Side-chain replacements in a nanobody against a putative pterin-4-alpha-carbinolamine dehydratase

The target was a putative pterin-4-alpha-carbinolamine dehydratase from Alphaproteobacteria: MHKLKENELLALTQDCPRWKIDPDGKSIRADLSFADFKAAFAFMVAVAAEADRLDHHPEWFNVYNRVQIRLTTHDADAVTDRDQALARFIEQAALSSGVSPATSPA

The starting nanobody and first template, numbered sequentially rather than by an antibody scheme, was: QVQLQESGGGLVQPGGSLRLSCIASGRTPSLKAVGWFRQVPGKERTFVSGIILSKGDTYYVNSVKGRFTISRDRAKNTVYLQMNSLKPEDTAVYYCAALGKYRIIAYWGQGTQVTVSS

None of these binders was made or tested; all structures and binding effects were predicted.

Replacing binder isoleucine 104 with leucine, in CDR3, loosened the predicted grip on the target. Ile104 had rested against the target's Val47, Ala51, Pro58, Glu59 and Trp60, with a backbone hydrogen bond to Pro58. The mutant could not be placed reliably. Leucine branches farther from the backbone, so its shape may have fitted this spot poorly.

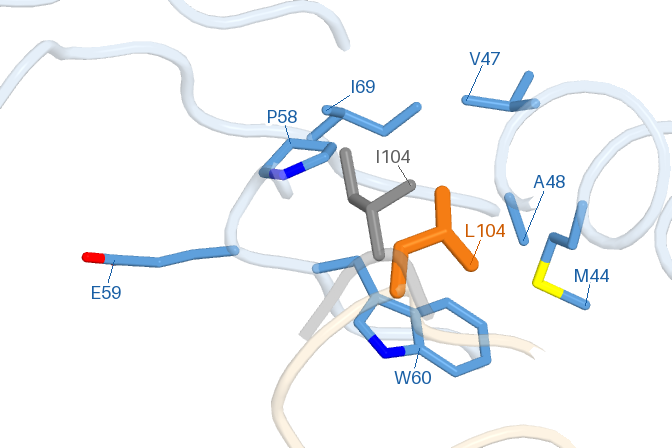
Isoleucine 104 to leucine near target Pro58 and Trp60, with the old side chain gray, the new one orange and target residues blue. Each close-up shows one of several predicted models, with close polar atoms joined by dashes; the discussion ignores those that don't recur across predictions.

The binder with lysine 101 changed to tyrosine was expected to bind about as avidly as the template. Both side chains only grazed the target's Trp60 and Phe61, so the ring found little to do. Binder Lys32 lost a hydrogen bond to target Asn62, at no evident cost.

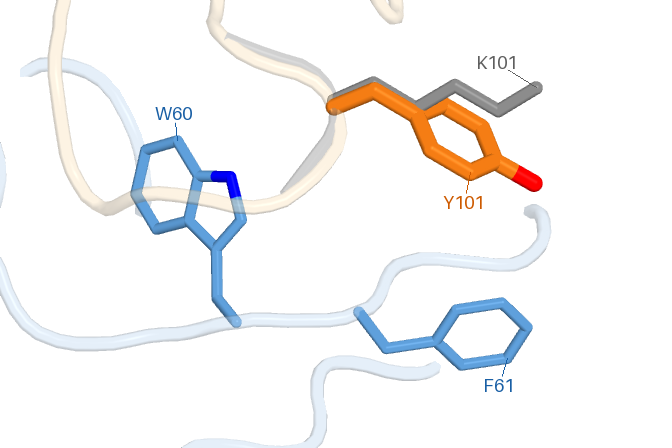
Lysine 101 to tyrosine, with target Trp60 and Phe61.

For tyrosine 59 to tryptophan, in CDR2, the computed verdict was detrimental. Tyr59 had leaned on the target's Phe37, and the mutant had no dependable binding pose. The larger double ring may have been hard to accommodate.

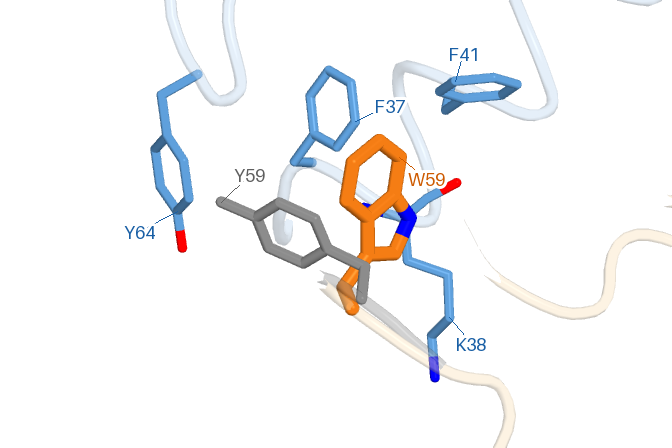
Tyrosine 59 to tryptophan, laid onto the template's pose, with target Phe37, Lys38, Phe41 and Tyr64.

Together, arginine 103 to phenylalanine and isoleucine 105 to valine made the binder much less sticky in the prediction. In the template, the backbone of Arg103 hydrogen-bonded to target Trp60, and Ile105 lay against target His57. No convincing complex emerged, and the blame could not be divided between these CDR3 replacements.

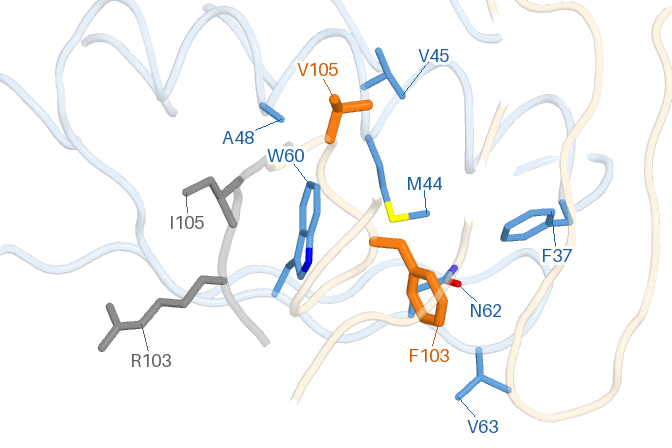
Arginine 103 to phenylalanine and isoleucine 105 to valine, laid onto the template's pose, with target residues including Met44, Val45 and Trp60.

Grafting tyrosine 102 to arginine and isoleucine 104 to alanine onto the template improved its predicted grip. Arg102 retained the backbone-to-backbone hydrogen bond with target Trp60. Ala104 gave up the target's Val47, Ala51 and Glu59, but still touched Pro58 and Trp60 and kept its backbone bond to Pro58. A smaller residue may have let the loop settle against the target's strand, although neither replacement was tried alone. This mutant became the template.

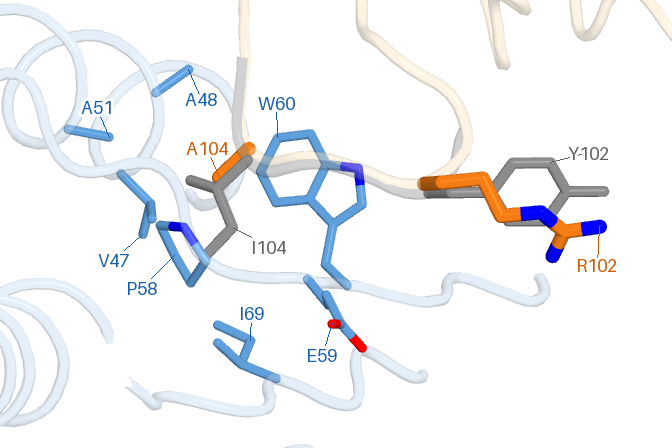
Tyrosine 102 to arginine and isoleucine 104 to alanine, with target residues including Pro58, Glu59 and Trp60.

The binder with lysine 32 to serine and arginine 103 to serine was expected to bind far less avidly than the template. In CDR1, Lys32 had touched target Asn62 and hydrogen-bonded to its side chain and backbone, whereas serine made no lasting contact. Arg103, in this template, hydrogen-bonded to the backbone of target His57 and lay along Glu59; serine kept only the backbone bond to Trp60. The binder's Phe37 and Phe47 also lost target Val45 and Phe41, respectively. Both serines were probably too short, but their separate costs were unknown.

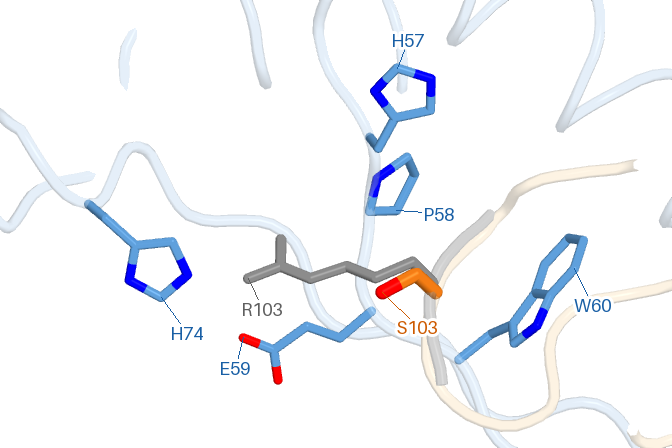
Arginine 103 to serine, with target His57, Pro58, Glu59, Trp60 and His74.

Arginine 103 to tyrosine, made alone, was computed to be strongly detrimental. The template's links from this position to the target's His57, Glu59 and Trp60 gave way to an uncertain pose. A rigid, neutral ring presumably could not imitate a long, flexible, positive side chain beside a glutamate.

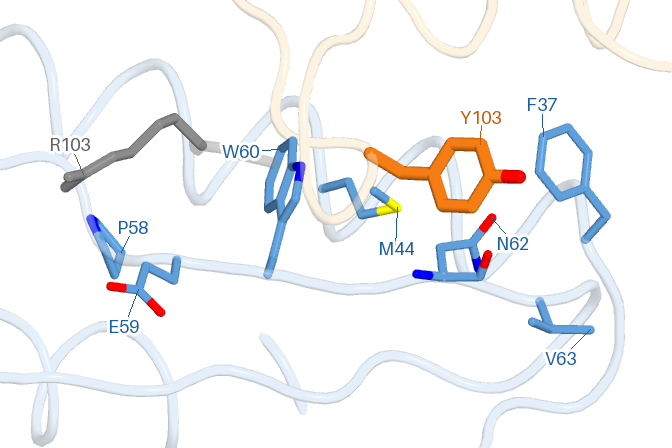
Arginine 103 to tyrosine, laid onto the template's pose, with target residues including Pro58, Glu59 and Trp60.

Leucine 99 to phenylalanine, in CDR3, rendered the modelled binder less sticky. Leucine had nestled among the target's Phe41, Met44, Val45 and Trp60. The ring kept Phe41 and Val45 and reached Ala48, but left Met44 and Trp60, while binder Phe47 lost target Lys38. This hydrophobic patch seemed to select for shape as well as greasiness.

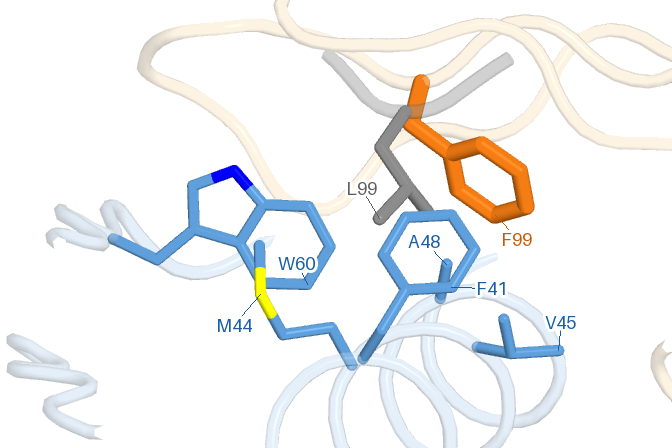
Leucine 99 to phenylalanine, with target Phe41, Met44, Val45, Ala48 and Trp60.

Putting glutamine in place of leucine 99 greatly loosened the predicted grip. The mutant could not be positioned with confidence. A polar amide would probably pay to shed its water in the nonpolar patch that leucine had filled.

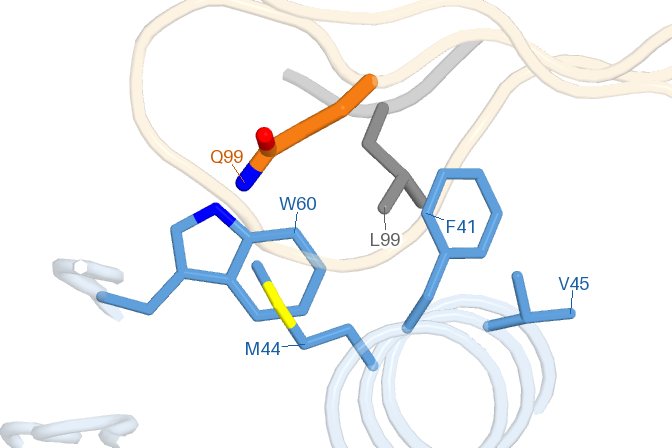
Leucine 99 to glutamine, laid onto the template's pose, with target Phe41, Met44, Val45 and Trp60.

The binder with lysine 32 changed to asparagine was expected to bind more avidly than the template. Asn32 still touched and hydrogen-bonded to target Asn62, though no longer to its backbone. Binder Val61 gained target Lys38, while the binder's Phe37 and Leu99 lost target Val45 and its Phe47 lost target Phe41. A short amide may pair with Asn62 at less cost in flexibility, but the contacts alone did not explain the gain. This mutant became the template.

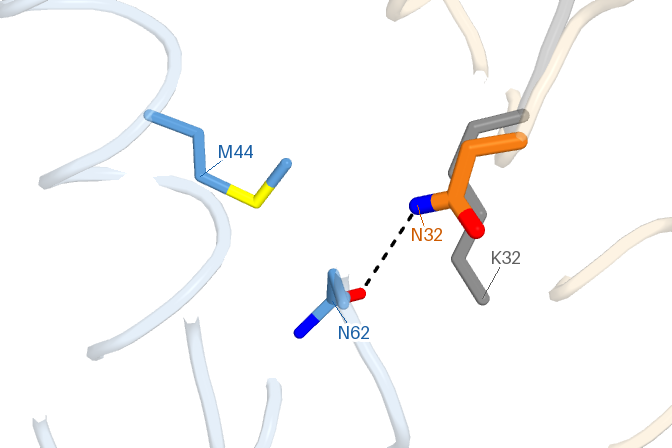
Lysine 32 to asparagine, with target Met44 and Asn62.

For isoleucine 105 to tyrosine, the computed verdict was beneficial. Both residues lay against target His57, but a flat aromatic ring plausibly matched the histidine better. Binder Ala97 also picked up target Phe41, and binder Arg103 showed closer contact with target Glu59. Tyr105 joined the template.

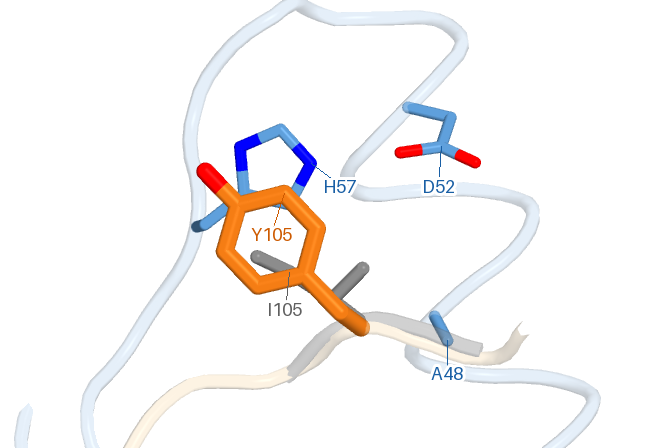
Isoleucine 105 to tyrosine, with target Ala48, Asp52 and His57.

Lysine 101 to arginine left the modelled binder about as sticky as the template. Either positive side chain merely brushed target Trp60, so there was apparently little to gain or lose. Lysine stayed.

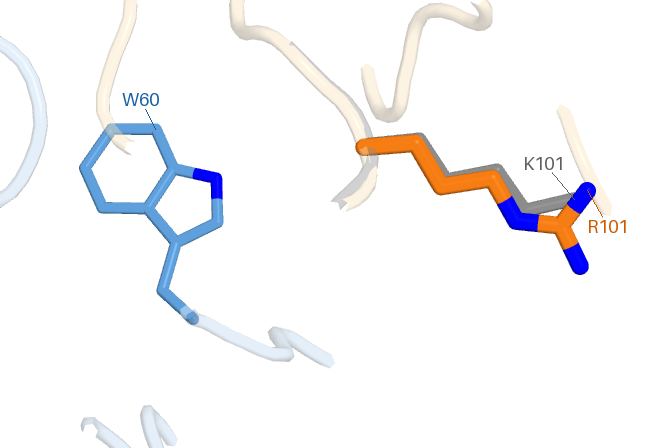
Lysine 101 to arginine, with target Trp60.

Grafting alanine 97 to leucine and arginine 103 to phenylalanine onto the template sharply weakened its predicted grip. Leu97, in CDR3, kept target Phe41 and added Val45. Phe103 still touched target Glu59 but lost the hydrogen bonds to His57 and Trp60. Earlier results made position 103 the likelier culprit, though the effect of Leu97 was not isolated.

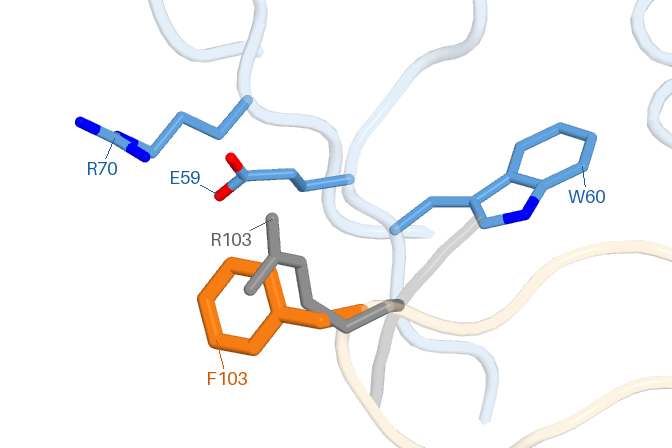
Arginine 103 to phenylalanine, the template laid onto the mutant's pose, with target Glu59, Trp60 and Arg70.

The binder with arginine 103 to tyrosine, tried again on the newer template, was expected to bind far less avidly. Tyrosine only skimmed the target's Pro58, Glu59 and Trp60 and made neither of arginine's hydrogen bonds. Even the bond from the binder's backbone vanished, suggesting that the side chain helped position the loop.

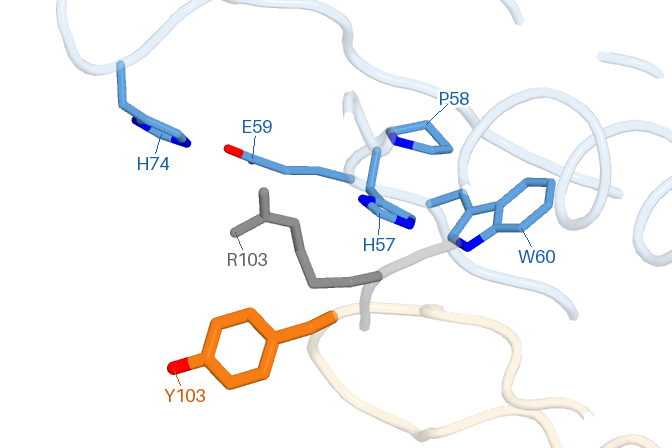
Arginine 103 to tyrosine, with target His57, Pro58, Glu59, Trp60 and His74.

Leucine 99 to methionine was computed to be strongly detrimental. Methionine held on to the target's Phe41 and Met44 but lost Trp60, and binder Ala97 lost target Phe41. Like phenylalanine, it was hydrophobic yet missed Trp60, which suggested that leucine's compact fork was suited to bridging the target's helix and strand.

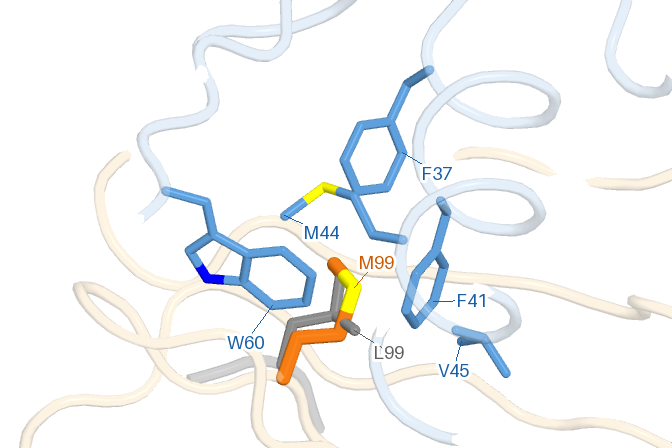
Leucine 99 to methionine, with target Phe37, Phe41, Met44, Val45 and Trp60.

Glycine 100 to phenylalanine, in CDR3, made the binder much less sticky in the prediction. The backbone hydrogen bond to target Trp60 survived, and the ring added no contact. The contacts did not account for the loss; perhaps the loop needed a conformation that glycine adopts most easily.

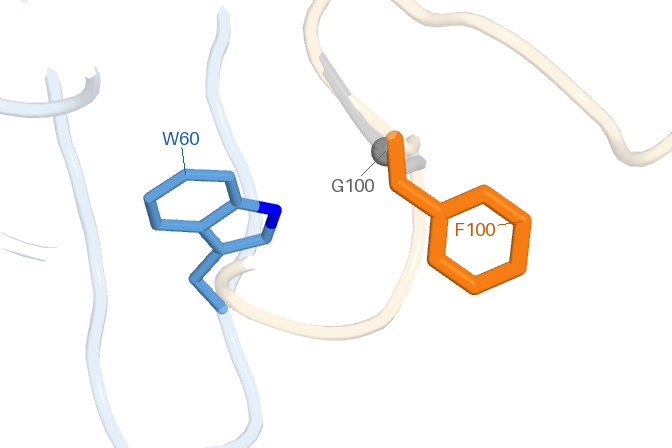
Glycine 100 to phenylalanine, with target Trp60.

Replacing tyrosine 59 with leucine greatly loosened the predicted grip. In this template, Tyr59 touched both Phe37 and Tyr64 of the target, whereas leucine reached only Phe37. Since tryptophan had also fared worse, a single aromatic ring seemed the best size among those tried.

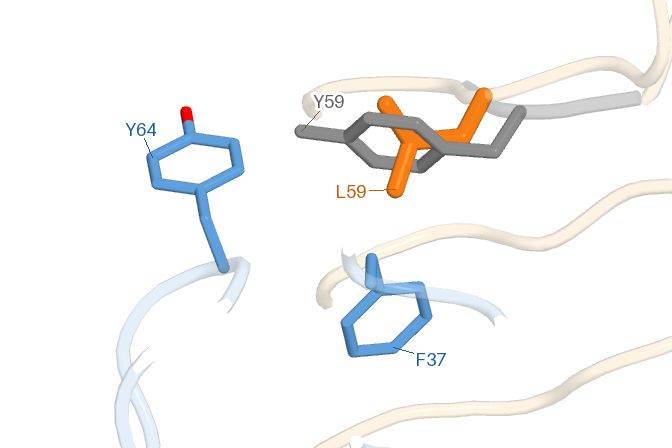
Tyrosine 59 to leucine, with target Phe37 and Tyr64.

The best design carried lysine 32 to asparagine, tyrosine 102 to arginine, isoleucine 104 to alanine and isoleucine 105 to tyrosine. It was predicted to bind far better than the starting nanobody, with a confidently modelled interface: QVQLQESGGGLVQPGGSLRLSCIASGRTPSLNAVGWFRQVPGKERTFVSGIILSKGDTYYVNSVKGRFTISRDRAKNTVYLQMNSLKPEDTAVYYCAALGKRRAYAYWGQGTQVTVSS

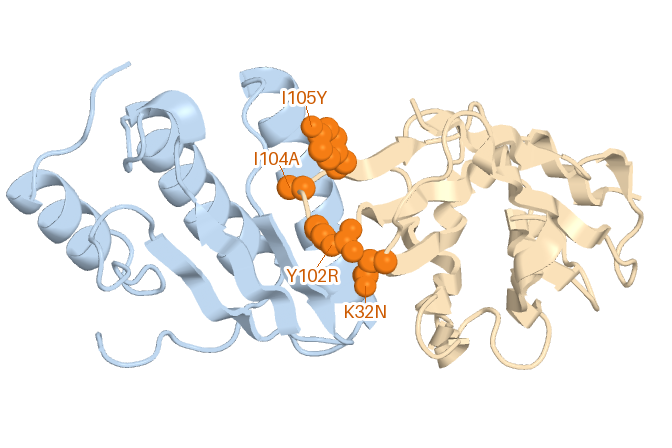
The final complex, with the target pale blue, the binder pale orange and the side chains that differ from the start as orange spheres.

The predictions favored a binder that covered the target's hydrophobic helix while hydrogen-bonding along the neighboring loop and strand. On the helical side, they favored leucine at binder position 99, bridging target Phe41, Met44 and Trp60, and tyrosine at 59, spanning target Phe37 and Tyr64. The binder's Ala33, Phe37, Phe47, Ile52, Val61, Ala97 and Trp108 completed this cover, though none was varied alone.

Along the target's stretch from His57 to Asn62, binder residues 100, 102, 103 and 104 supplied backbone hydrogen bonds to Trp60 and Pro58. The predictions favored glycine at 100, arginine at 103 for His57 and Glu59, tyrosine at 105 against His57, and asparagine at 32 for Asn62. Arginine at 102 and a small alanine at 104 were favored as a pair, while position 101 tolerated both replacements tried. The changes to avoid, by these predictions, were giving up Arg103, putting a polar or differently shaped residue at 99, placing a bulky ring at 100, using leucine at 104, and exchanging Tyr59 for a larger ring or an aliphatic side chain.